The target is a bacterial HTH crp-type domain-containing protein.

Target sequence: MPTRGDKRLLSYFSECIKRTGSYEFDIPYNRQQLADYLNVERSALSNELSLMQRDGLIRYEKNHFAVTEQLG

Starting nanobody, numbered sequentially along the chain: QVQLVESGGSLVQPGGSLRLSCAASGRTYILSTSGWFRQAPGKEREFVAAISWNDGSTNYADSAKGRFTLSRDNTKNTVYLQMNSLKPDDTAVYYCAASFLDLLSTKASKYHYWGQGTQVTVSS

Backbone model:
């Protein structure tokens, strides 16, 4: 069985930030394309994104993503 | 989500050593970077050290280099800060912090999870 798509997603976000120099970025994939790129099920990808947004880690719309800052 | 609990803070004499621990629980698979910040009375919170859960690479503040060592135990989801040659200037509340990003940031705003802090006091 495939391993955790959520770890692959986390690595992808880190790479996007390194590549763009920004905590806010666009990706060149829709959800199915991203799922294929990460080699994960689309539904698992969507669930993890929803959990991360619910938990306040990210905001996203379509292909645009932003990592939420934590100022405590 | 993720909970971080620091331990090991104590009163020590100058020149002494202390080991701080930070145990993570909950959804720990999302943690990619863990680190330590500290805050002395009347001062701003400052970066001490960070370590990658993925490859063990580290980033140390200048004030920590050569005296402090950060390490990790992936099986216990715990990071350790070994502090040697402690000085009165090291007196502070030490906070464990963690992020889902593997970037070893020196900026507190980039860390998503925080412990409650553990007091370290270096005094004669």

All structures and outcomes here come from computed predictions, not from measurements of binding.

## Mutant 1: L101Y

Problem: L101, in the binder's CDR3, packs against target I17 and Y23. What does L101Y do?

Solution: The predicted effect is strongly negative, and the starting design remains the reference. No reliable binding pose emerges, perhaps because tyrosine's ring is too bulky for the space.

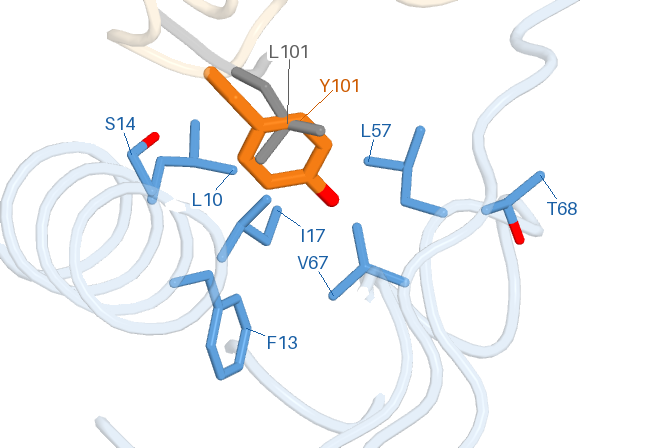
L101Y near target F13, I17 and V67, with the old side chain gray, the new one orange and target residues blue. These views use one predicted model apiece and draw its polar contacts as dashes; a bond that most other predictions lack is treated as absent in the text.

## Mutant 2: S105V

Problem: CDR3 residue S105 has no consistent contact with the target. Does S105V matter?

Solution: Predicted affinity rises, and this mutant becomes the reference. Valine only grazes target Y23, but binder F100 gains packing against target I58, and binder S109 gains a hydrogen bond to target E69. The benefit may come from settling the loop.

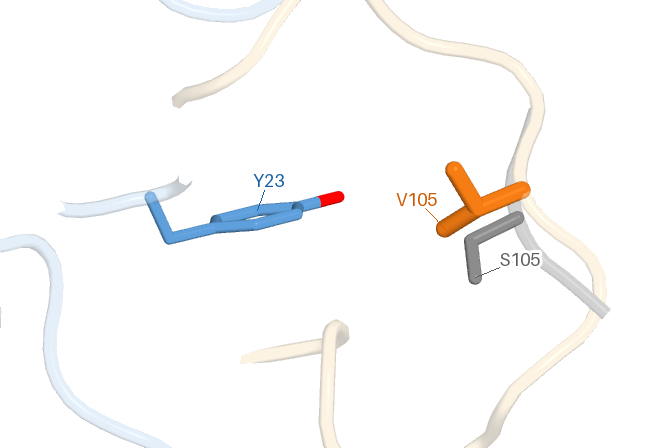
S105V beside target Y23.

## Mutant 3: Y29M

Problem: In CDR1, Y29 lies against target P2, D6 and E48 and hydrogen-bonds to E48. How does Y29M fare?

Solution: It scores below the reference and is dropped. Methionine keeps P2 and D6 and has a backbone hydrogen bond to target K7, but loses E48, and contacts with target L57, I58 and E69 lapse elsewhere. Tyrosine's ring and hydroxyl probably help anchor CDR1.

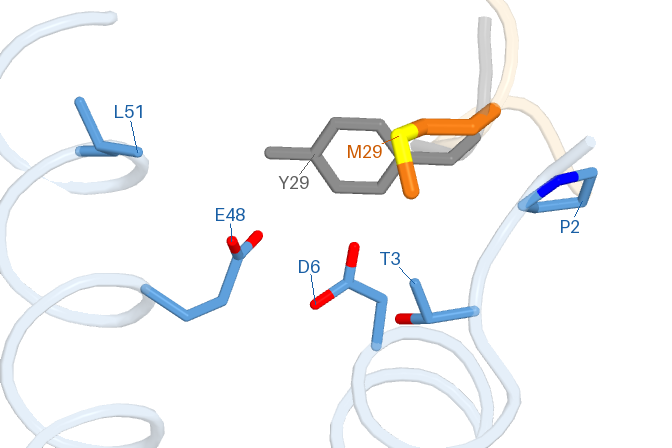
Y29M with target P2, D6 and E48.

## Mutant 4: K110E

Problem: K110 in CDR3 rests on target Y23 and E69, forming a salt bridge with the latter. What follows from K110E?

Solution: The mutation is predicted to weaken binding and is not kept. The pose becomes uncertain, plausibly because glutamate replaces attraction to E69 with repulsion.

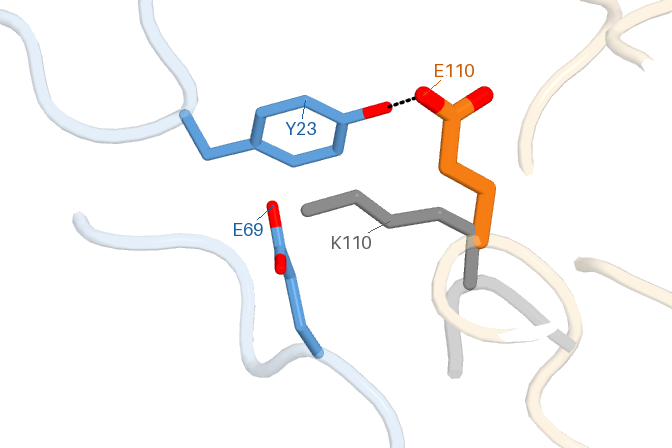
K110E with target Y23 and E69.

## Mutant 5: L101Y

Problem: With S105V in place, binder L101 touches target F13 as well as I17 and Y23. How does L101Y behave in this background?

Solution: It is again predicted to be strongly deleterious and is discarded. The pose is unreliable in both backgrounds, which suggests the site itself is too tight for tyrosine.

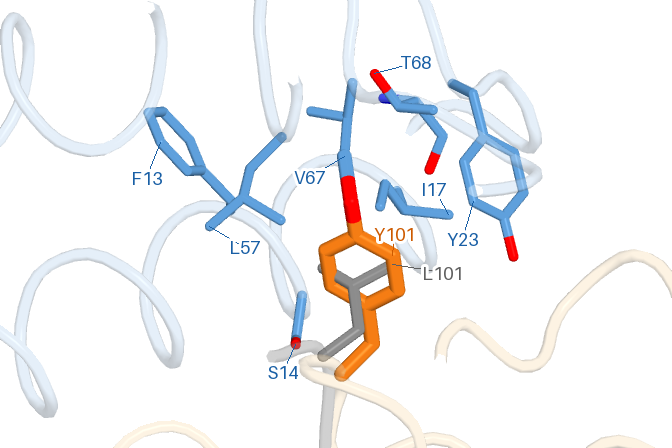
L101Y among target F13, I17, Y23 and V67.

## Mutant 6: T28W

Problem: T28 in CDR1 only brushes target P2. What happens with T28W?

Solution: Predicted affinity falls sharply, so the reference stands. No dependable pose is found. Losing such a faint contact hardly explains this, but the large indole may disturb the loop between binder R27 and Y29.

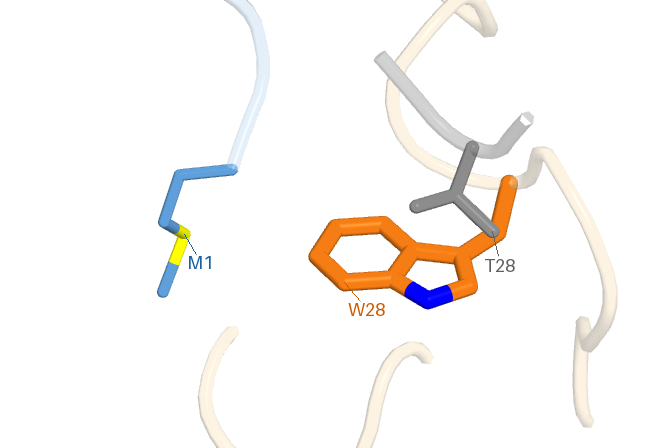
T28W near target M1.

## Mutant 7: Y113V

Problem: CDR3 residue Y113 makes light contact with target L57. What is the effect of Y113V?

Solution: The mutant scores far below the reference and is set aside. Its placement on the target is uncertain. The tyrosine may support CDR3's shape in a way that a small, branched valine cannot.

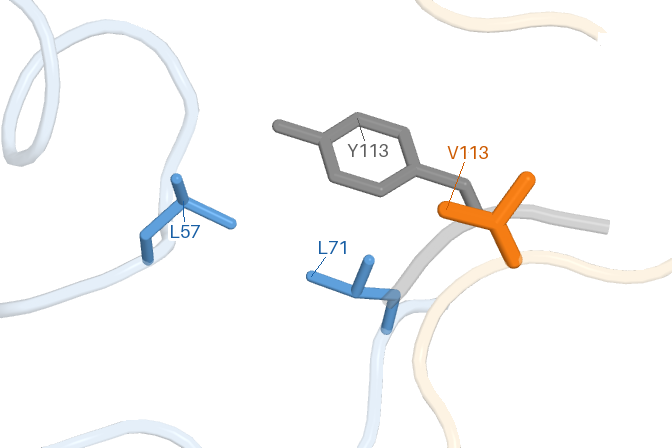
Y113V with target L57 and L71.

## Mutant 8: R27I

Problem: R27 in CDR1 forms salt bridges with target E48 and D55, but also sits near the like charge of target R54. How does R27I change the balance?

Solution: The predicted effect is strongly negative, and arginine stays. The mutant has no trustworthy pose. Pairing with the acidic helix residues probably outweighs any repulsion from R54.

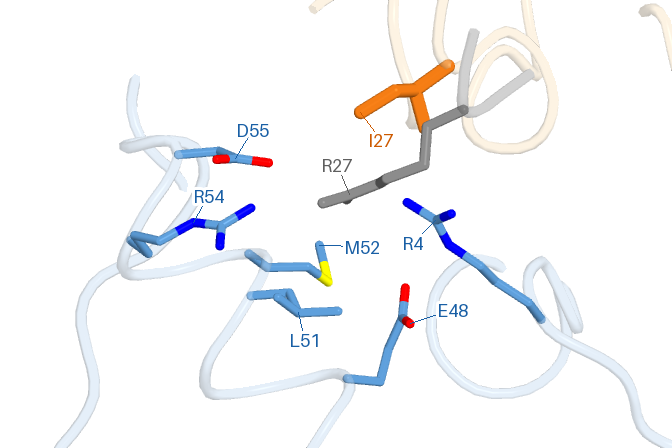
R27I with target E48, R54 and D55.

## Mutant 9: K110R

Problem: Binder K110 packs against target Y23 and E69 and pairs with E69's charge. What does K110R do?

Solution: It is predicted to be beneficial and joins S105V in the reference. Arginine keeps the same contacts, while binder F100 loses target I58, so the contacts alone do not explain the gain. The flat guanidinium group may suit the neighboring ring and carboxylate better than lysine's amine does.

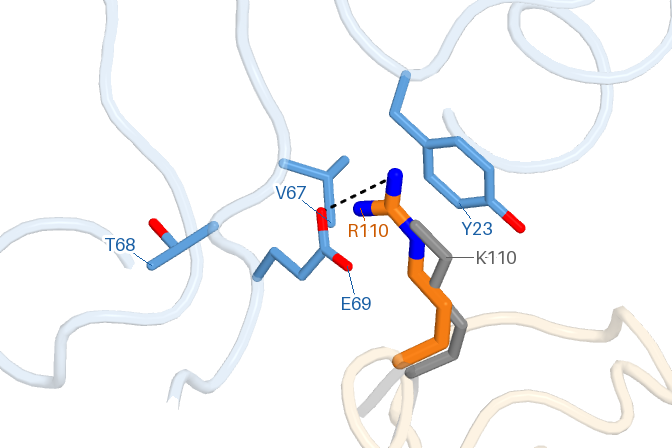
K110R with target Y23, V67 and E69.

## Mutant 10: F100D

Problem: F100 in CDR3 sits against target L10, M52, L57 and V67. How does the design respond to F100D?

Solution: Predicted affinity falls steeply, and the mutation is rejected. No convincing pose remains. Aspartate would leave this hydrophobic pocket underfilled and bury a charge without a partner.

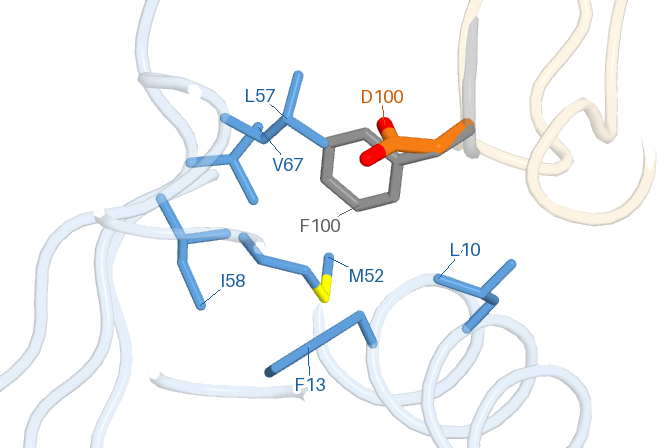
F100D laid onto the reference pose, among target L10, M52, L57 and V67.

## Mutant 11: H112T

Problem: H112 in CDR3 packs against target L57 and Q70 and hydrogen-bonds to the backbone of target T68. What comes of H112T?

Solution: It is predicted to weaken binding greatly, so histidine stays. Threonine only skims L57 and Q70 and loses the hydrogen bond, probably because it is too short. Binder R27 and I30 also lose packing, suggesting that the effect spreads to CDR1.

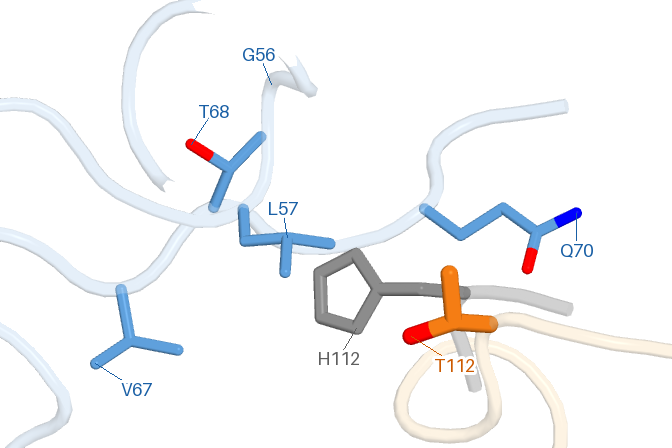
H112T with target L57, T68 and Q70.

## Mutant 12: L101I

Problem: Binder L101 contacts target F13, I17 and Y23. Does L101I make a difference?

Solution: The mutation is predicted to be neutral and is not adopted. Isoleucine keeps I17 and trades F13 and Y23 for target V67, while binder L103 loses Y23. An aliphatic side chain of the same size seems to fill the space comparably.

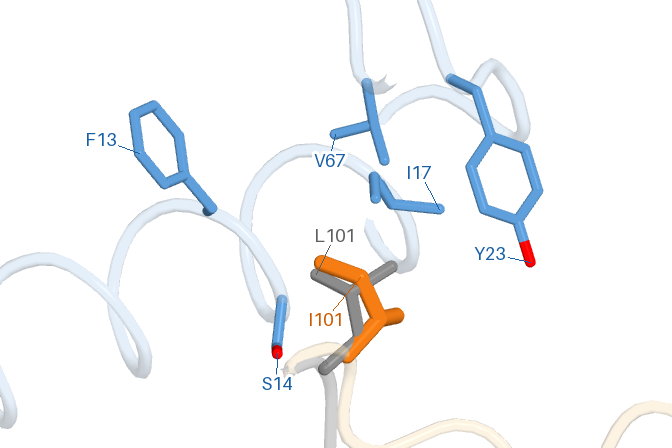
L101I with target F13, I17, Y23 and V67.

## Mutant 13: L103I

Problem: L103 in CDR3 lies against target I17, K18 and Y23. How does L103I compare?

Solution: It scores about level with the reference, which is unchanged. Isoleucine keeps I17 and K18 and exchanges Y23 for target S14, and binder D102 gains a backbone hydrogen bond to K18. These gains along the target helix may offset the loss.

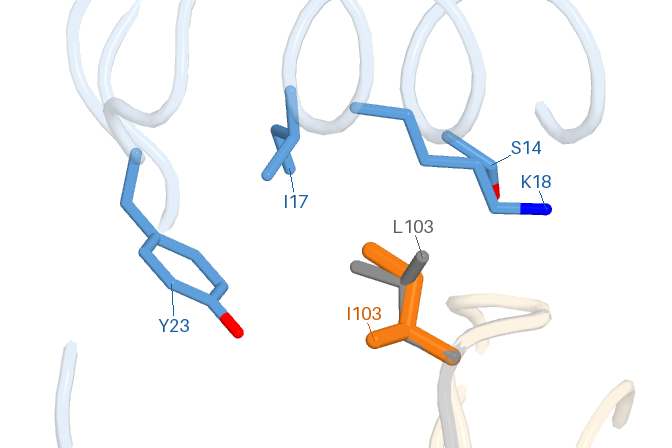
L103I with target S14, I17, K18 and Y23.

## Mutant 14: I30V

Problem: I30 in CDR1 packs against target L10 and L57. What is the effect of I30V?

Solution: It is predicted to be strongly deleterious and is left behind. Valine holds L10 but loses L57, and binder R27 comes away from target L51. Isoleucine's extra carbon seems necessary to span the gap between L10 and L57.

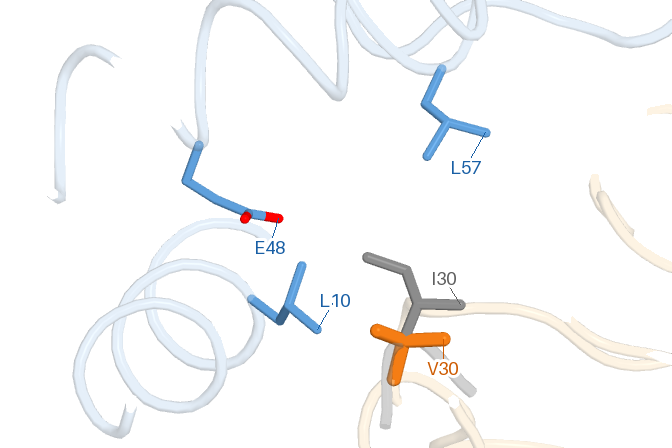
I30V with target L10 and L57.

## Mutant 15: S99L

Problem: S99 in CDR3 makes no lasting contact with the target. What does S99L do?

Solution: The predicted effect is positive, and the mutation enters the reference. Leucine has no lasting contact either. However, binder F100 regains target I58 and binder R110 hydrogen-bonds to the backbone of target V67, although binder Y29 loses a backbone hydrogen bond to target K7. Leucine may brace CDR3 from within the nanobody.

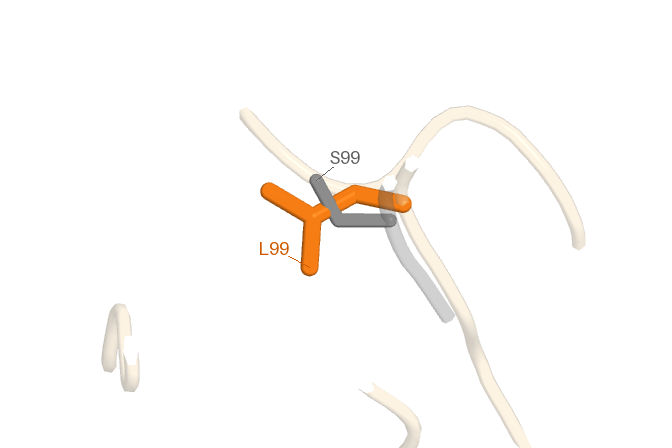
S99L, with no target residue close enough to be drawn.

## Mutant 16: L103V

Problem: Binder L103 still rests on target I17, K18 and Y23. How does L103V fare?

Solution: Predicted affinity falls, and leucine is retained. Valine loses I17 and K18 and only grazes Y23. Since isoleucine is tolerated, the likely cause is valine's smaller size rather than its branching.

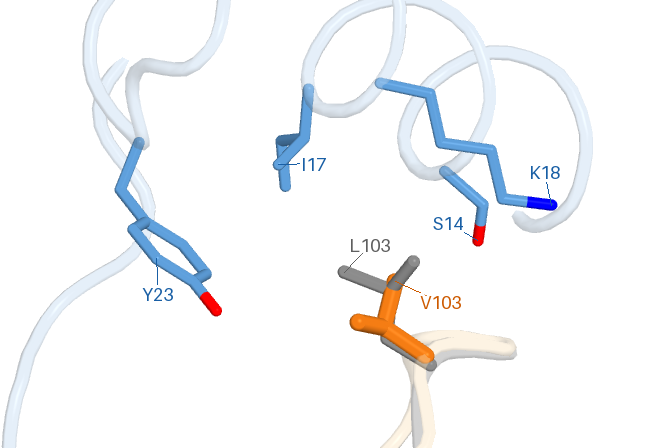
L103V with target I17, K18 and Y23.

## Mutant 17: L101V

Problem: Binder L101 now packs against target F13, I17, Y23 and V67. What happens with L101V?

Solution: The mutant scores below the reference and is dropped. Valine touches target S14 and I17 but gives up F13, Y23 and V67. This site appears selective for size, with valine too small, tyrosine too large, and leucine or isoleucine fitting.

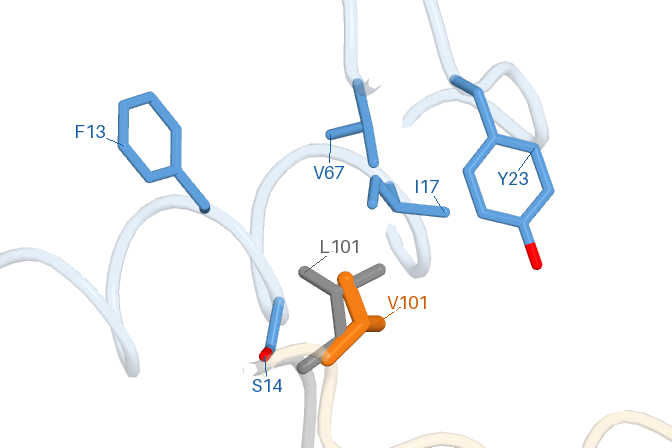
L101V with target F13, S14, I17, Y23 and V67.

## Mutant 18: Y111R

Problem: Y111 in CDR3 lightly touches target Q70. What follows from Y111R?

Solution: It is predicted to weaken binding severely and is not kept. No credible pose is found, which the loss of so slight a contact does not explain. The aromatic ring may help hold CDR3 in shape.

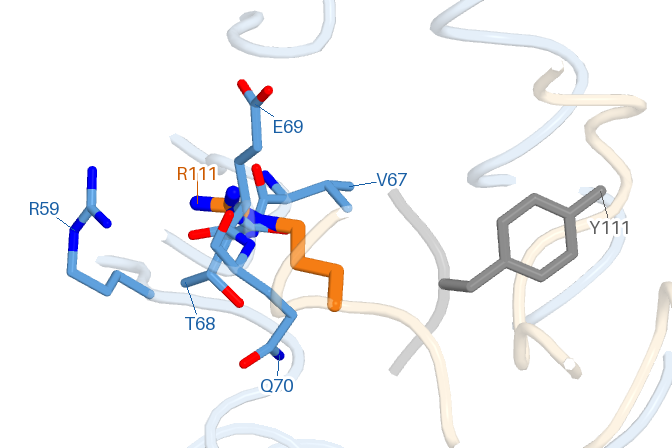
Y111R laid onto the reference pose, near target R59, E69 and Q70.

## What this target wants

The best design carries S99L, S105V and K110R. It scores far above the start, and its interface is predicted with confidence.

Final sequence: QVQLVESGGSLVQPGGSLRLSCAASGRTYILSTSGWFRQAPGKEREFVAAISWNDGSTNYADSAKGRFTLSRDNTKNTVYLQMNSLKPDDTAVYYCAALFLDLLVTKASRYHYWGQGTQVTVSS

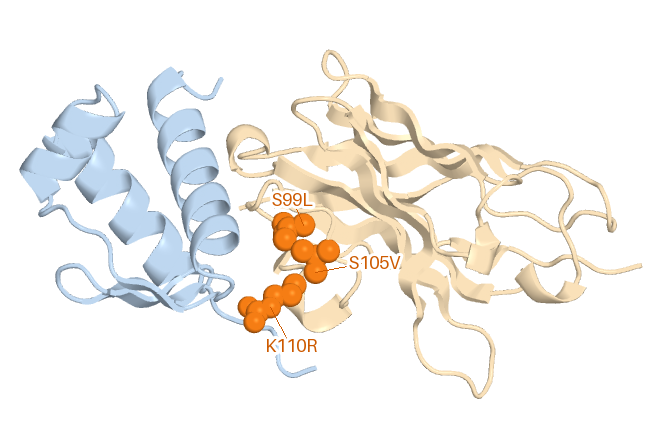
The final complex, with the target pale blue, the binder pale orange and the side chains that differ from the start as orange spheres.

The predictions favor a closely fitted hydrophobic center. Binder F100 fills the pocket formed by target L10, F13, M52, L57, I58 and V67, with binder I30 spanning L10 and L57. Binder positions 101 and 103 prefer leucine or isoleucine against the surface around target I17.

Around that center, the predictions favor positive charge facing the target's acids, with binder R27 at target D55 and binder R110 at target E69. They also favor rings that can both pack and hydrogen-bond: binder Y29 at target E48, and binder H112 at target L57 and the T68 backbone. Hydrophobic residues at binder positions 99 and 105 seem to help indirectly.

The changes to avoid in the binder are an acid at 100 or 110, loss of the charge at 27, shorter side chains at 30, 101, 103 or 112, and bulky aromatics at 28 or 101. The predictions also favor keeping Y111 and Y113, even though they have little contact with the target.